The target is a hydrogenase maturation protease from Actinomycetes.

Target sequence: MNDQRRVLVAGIGNIFLGDDGFGPEVLRRLAERGHASEPRPIPDGVRLVDYGIRGVHLAYDLLDGWDALVLVDALPDRGAPGAIRVFEVDPERGGGGGGLDAHGMDPASVFASLDALGGTAPRTVVVGCEARCVADGIGLSPEVAAVVDDAVAAVLELVEDPPRWVPAAAADAGEEG

Starting binder sequence: PSFALRMLRALSPENRRRLIRLLEKKFGREVIERLLRGEELPPKDESELEYLIRIYFREYEGAEDYYEAFR

A model of the two together, with the target as the first chain:
């Protein structure tokens, strides 16, 4: 039986506001892996999209029936700028975690838009990085820039083995490790 | 002119001035002056500029109120 999982990897943030550009930068690095020289290409069934600050576009794309969503986004500074955090969110409980959002594009806002459109959010994992600075400007802080490759690796692990991070669903429709 | 310069010139005057200030802060004034004069830049700088200008175009040129309502 073919159990190819459809996974959307969404980069979130504004590259013109310092560390808020983390998500887009990770997505840019992932997209560059389409070259023939890459040893571990992006699996079939995975779509990489840099949504920037256009959360409505993400909500519309989620109507297409995805098995999982991976959100790549900057997180509020909680004392460890550059720390990578990977966690599942519950779309019905408002997204949890709260991203940095100078533009109103936290998971809860996206999920609310999706619900208003009549859609249902898939299983959602955030790959986040605590920001140092989100002031006007192009470029990641040294702390955040230093961990972009680690974030890329975290996303690859999720999309290469979706059942590993996704709990078993109903017996005949579940994703598995 | 280079693709980066052509895209930059296609922005509205206000957005072009704003983006030039951001680019000058990132790359230095001399690099951006060379770009504006149509001079060749190292391929790596050219690619980065094309990326940044394309994203700026997407996010700010022609922004619509109804997209703003969901941000």

All structures and binding effects here are predictions from computer-built interfaces, not measurements.

## Candidate 1: L52F

The swap L52F ranks about level with the parent, which is the starting binder. The binder's L52, in helix 4, rests against target I138, and the larger phenylalanine keeps that contact while also reaching target I15. The extra nonpolar contact brings no predicted benefit, so leucine stays.

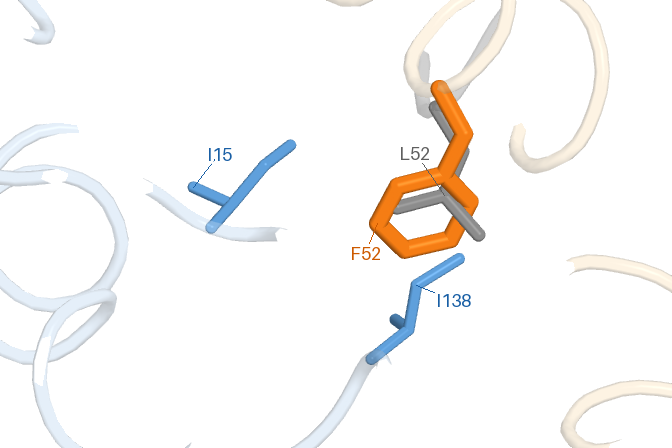
The L52F swap beside target I15 and I138, with the old side chain in gray, the new one in orange and target residues in blue. These views use one predicted model apiece and draw its polar contacts as dashes; the text counts only contacts that most of the models share.

## Candidate 2: S47Y and I55V

Together, S47Y and I55V leave the ranking essentially unchanged. In helix 4, S47 only grazes target R28, whereas tyrosine hydrogen-bonds to target E32. Valine preserves the contact I55 makes with target I15. Elsewhere, binder R58 loses its hydrogen bond to the backbone of target D50. Gains and losses may cancel, and neither swap is kept.

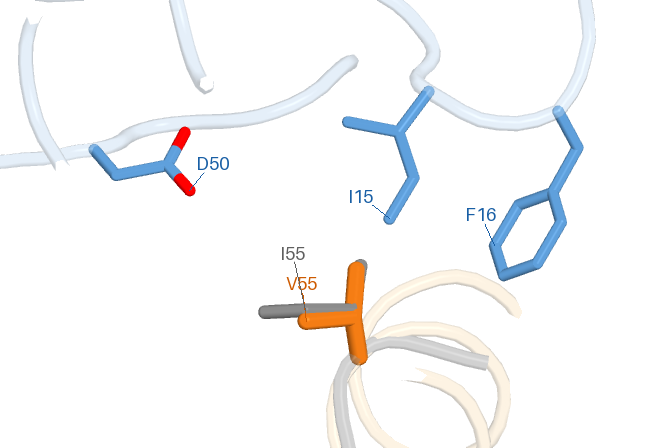
The I55V swap with target I15, F16 and D50.

## Candidate 3: Y60S

Y60S is expected to neither help nor hurt. The helix 4 tyrosine hydrogen-bonds to target N14 and lies against target F16, while serine makes no lasting contact. These interactions seem dispensable in this parent, though removing them gains nothing, and Y60 remains.

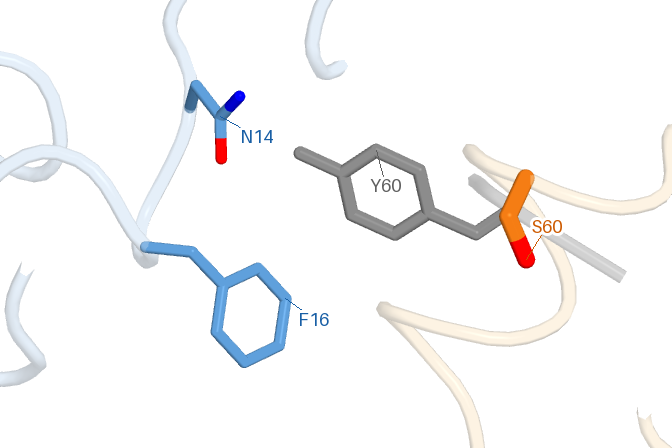
The Y60S swap with target N14 and F16.

## Candidate 4: R58I

R58I ranks better. In helix 4, R58 forms a salt bridge with target D50 and hydrogen-bonds to its backbone. It also makes a backbone hydrogen bond to target R54, but sits close to that residue's positive charge. Isoleucine gives all this up and merely brushes R54. The binder shifts, its L22 gaining contact with target D136 and its L19 leaving target F16.

Relief of charge repulsion, or the new pose, may outweigh the lost salt bridge. This candidate becomes the parent.

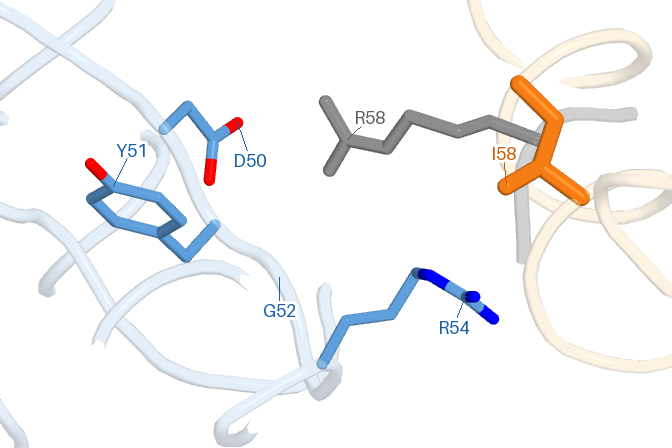
The R58I swap with target D50, Y51, G52 and R54.

## Candidate 5: L22M and E59Y

The pair L22M and E59Y is expected to help. In helix 2, methionine keeps the leucine's contacts with target F16, D136, G137 and I138. In helix 4, E59 touches only target I53, while tyrosine extends across target N14, F16 and I53. Binder L52 also gains contact with F16, and binder Y51 loses its packing with target I15.

An aromatic ring plausibly suits this largely nonpolar patch better than a carboxylate, but this comparison cannot divide the credit between the swaps. Both pass into the new parent.

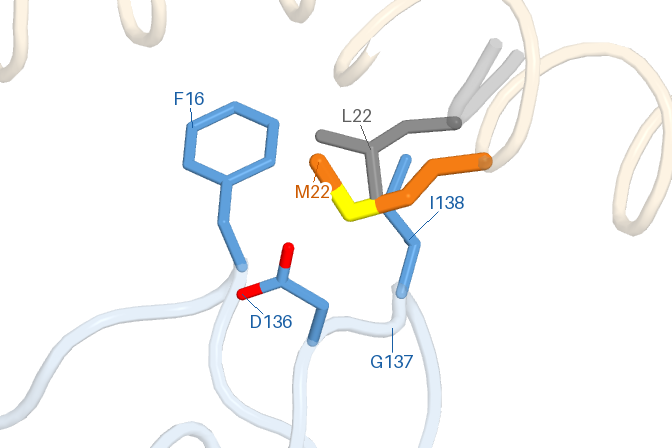
The L22M swap with target F16, D136, G137 and I138.

## Candidate 6: L23T and Y60F

With L23T and Y60F, the binder ranks far worse. In the parent, L23 of helix 2 has only a glancing contact with target I138, and Y60 meets target N14 and F16. The candidate cannot be placed reliably on the target, so its contacts are unknown.

Phenylalanine lacks the hydroxyl for bonding to N14, yet Y60S gave up that bond harmlessly in the starting binder. Threonine, more polar and less suited to helices than leucine, might instead unsettle helix 2. The cause is unresolved, and both swaps are dropped.

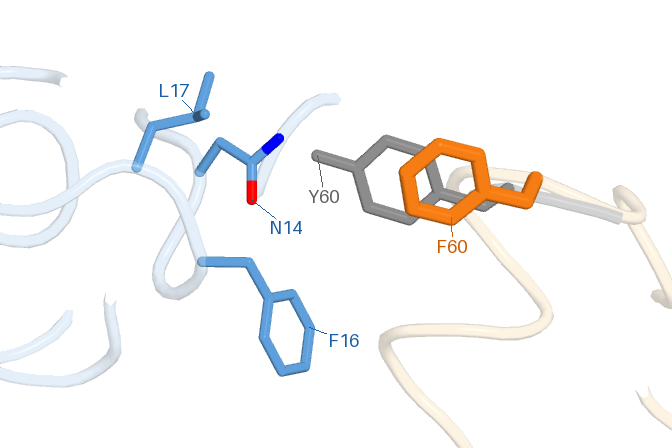
The Y60F swap laid onto the parent's pose, with target N14, F16 and L17.

## Candidate 7: R18I and Y51E

R18I and Y51E together are expected to hurt badly. R18, in helix 2, forms a salt bridge with target D136, while Y51 only skims target I15 and D50. Neither replacement holds a steady contact, and binder L52 loses target F16. The missing salt bridge is a plausible cause, but so is a new negative charge near D50. The parent stands.

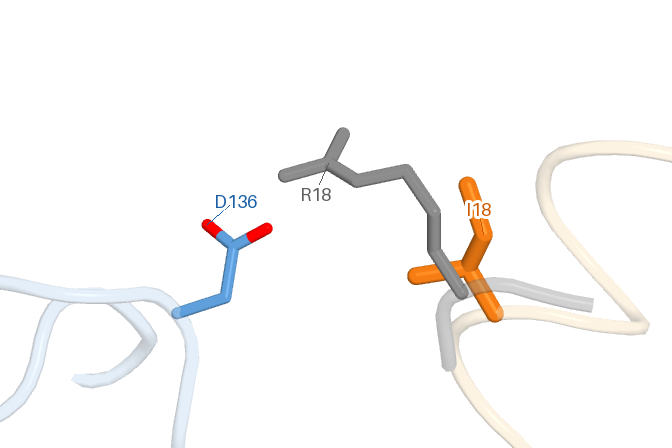
The R18I swap with target D136.

## Candidate 8: L19Y

On its own, L19Y ranks much worse. In the current parent, this helix 2 leucine again touches target F16. Tyrosine does too, but binder L52 loses its contact with the same ring. The bulkier side chain may disturb the fit of neighboring residues around F16, so leucine is retained.

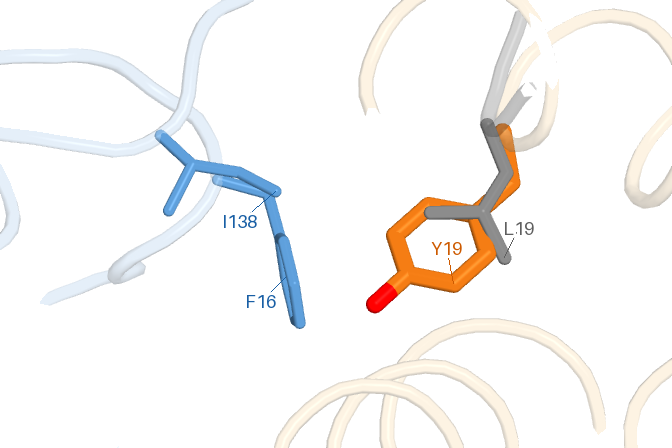
The L19Y swap with target F16 and I138.

## Candidate 9: Y51F and Y56P

Combining Y51F with Y56P is expected to hurt severely. The parent's Y51 lightly touches target I15 and D50, and its Y56 leans on target F16. No dependable pose emerges for the candidate. Proline is the likelier culprit, since it removes an aromatic ring and cannot donate a backbone hydrogen bond within helix 4, but the swaps are not tested separately. Neither is kept.

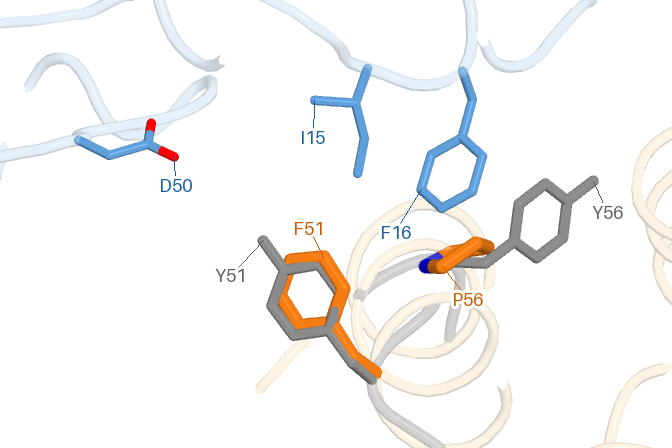
The Y56P and Y51F swaps laid onto the parent's pose, with target I15, F16 and D50.

## Candidate 10: Y56F and Y60K

The candidate carrying Y56F and Y60K ranks worse. Phenylalanine maintains Y56's contact with target F16, whereas lysine loses both Y60's hydrogen bond to target N14 and its contact with F16. Serine lost these without penalty earlier, so Y60 may matter more in this parent, or the cost may come from lysine's charge or the missing hydroxyl at 56. Both tyrosines stay.

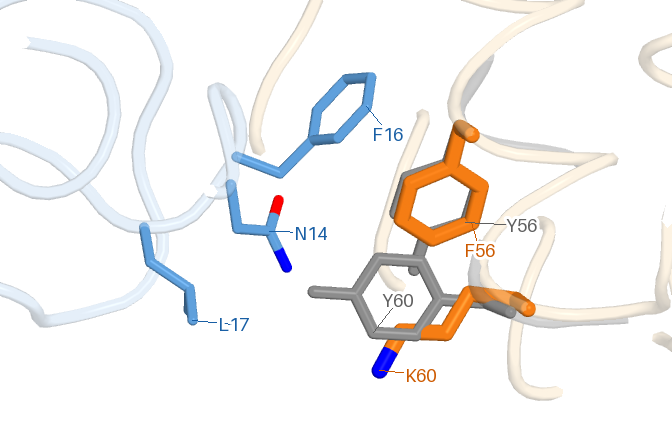
The Y60K and Y56F swaps with target N14, F16 and L17.

## Candidate 11: M22K and Y59W

M22K with Y59W ranks far worse. Lysine forms a salt bridge with target D136 and still touches I138, but gives up methionine's contacts with F16 and G137. Tryptophan keeps the tyrosine's partners, target N14, F16 and I53, and adds I15 and G52. Binder Y51 also settles against target I15 and R28.

However, binder R18 loses its salt bridge to D136, and binder L52 and I55 both lose F16. The new contacts seem a poor trade for the packing around F16, whichever swap is responsible. The parent is unchanged.

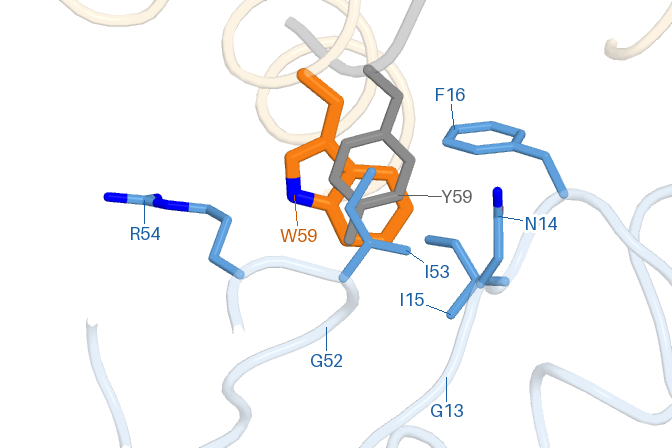
The Y59W swap with target G13, N14, I15, F16, G52, I53 and R54.

## Candidate 12: R18E and L52W

A large loss in predicted binding follows R18E and L52W. The parent's R18 pairs with target D136, and its L52 nestles against target F16 and I138. The candidate's placement is too uncertain to assign contacts. Glutamate could repel D136, and tryptophan could be too large for the site, although the starting binder tolerated phenylalanine there. Both swaps are discarded.

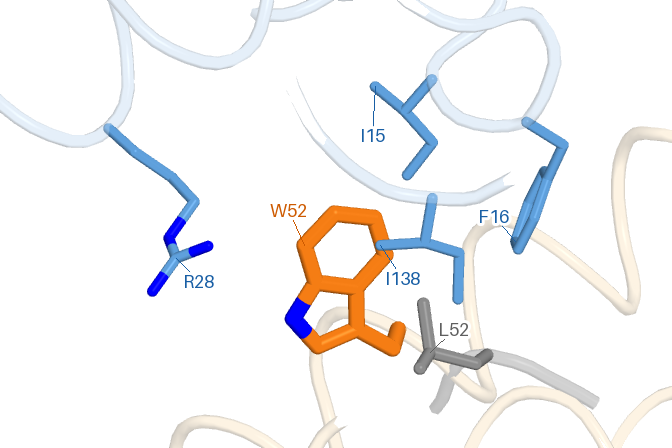
The L52W swap with target I15, F16, R28 and I138.

## Candidate 13: Y59Q

Y59Q alone is expected to hurt. Glutamine hydrogen-bonds to target N14 and, like tyrosine, touches F16 and I53, but binder L52 loses its contact with F16. This single swap shows that the side chain at 59 matters to the prediction, and suggests that a broad ring serves better here than an added hydrogen bond. Tyrosine is retained.

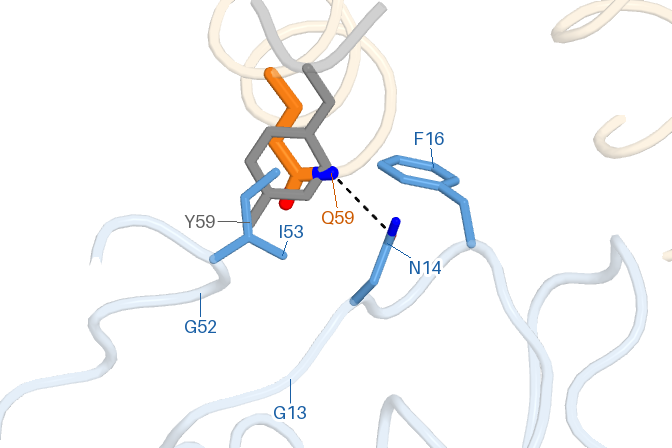
The Y59Q swap with target G13, N14, F16, G52 and I53.

## Candidate 14: Y59P

Y59P ranks much worse than the parent. Where tyrosine spans target N14, F16 and I53, the proline candidate yields no trustworthy pose. Proline removes the aromatic surface and probably distorts helix 4 as well, which could explain why it fares worse than glutamine. It is not kept.

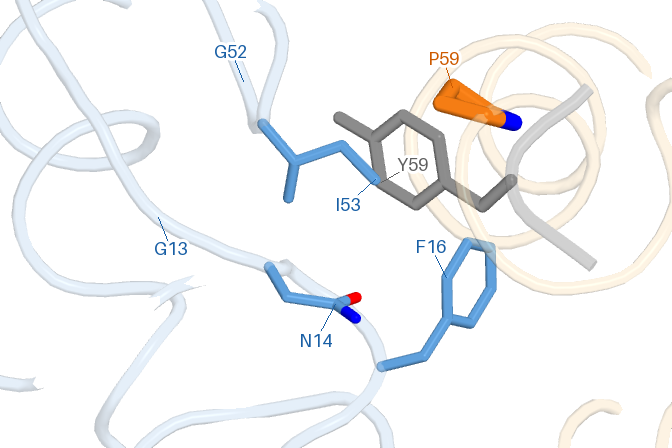
The Y59P swap laid onto the parent's pose, with target G13, N14, F16, G52 and I53.

## Candidate 15: I55L

I55L makes little difference to the ranking. The parent's I55 lies against target F16, and leucine keeps that contact while adding target I15. As with L52F, reaching I15 brings no predicted gain, and isoleucine stays.

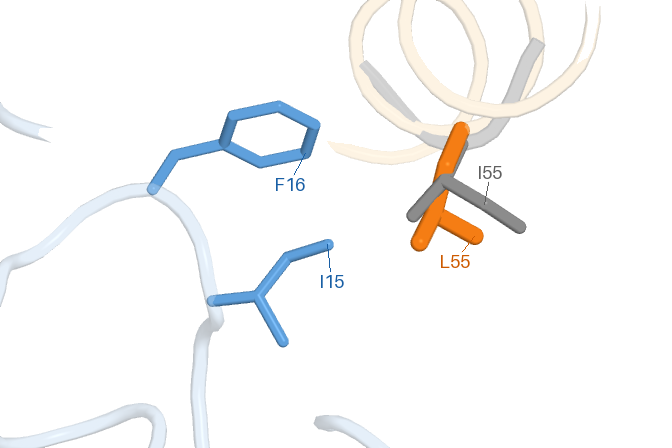
The I55L swap with target I15 and F16.

## What the target favors

The best design overall is candidate 5, which carries L22M, R58I and E59Y. It ranks far better than the starting binder, and its interface is predicted with confidence.

Final binder sequence: PSFALRMLRALSPENRRRLIRMLEKKFGREVIERLLRGEELPPKDESELEYLIRIYFIYYEGAEDYYEAFR

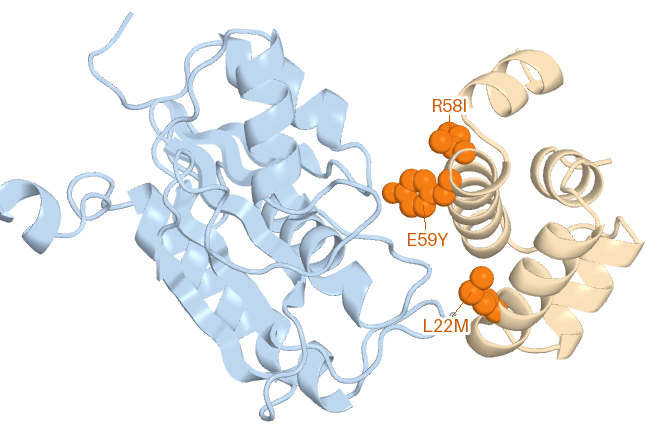
The final complex, with the target in pale blue, the binder in pale orange and the side chains that differ from the start as orange spheres.

The predictions favor a close, largely nonpolar fit around target F16, supplied by binder L19 and M22 in helix 2 and L52, I55, Y56, Y59 and Y60 in helix 4. Binder M22, K26 and L52 also cover target I138. At the polar edges, binder R18 pairs with target D136, and binder Y60 hydrogen-bonds to target N14. Keeping R18 looks prudent, though it is never changed alone, and the value of Y60 is uncertain.

The clearest preferences are leucine over tyrosine at binder position 19, isoleucine over arginine at 58 near target R54, and tyrosine over glutamine or proline at 59. Position 55 accepts similar aliphatic side chains, and methionine is a reasonable choice at 22, though its own contribution is not isolated.

The predictions argue against proline in helix 4 and, less firmly, against charged replacements in the nonpolar patch. They also discourage extra bulk or new contacts that come at the expense of packing on target F16: once binder L52 reaches that ring, every candidate seen to lose the contact ranks worse.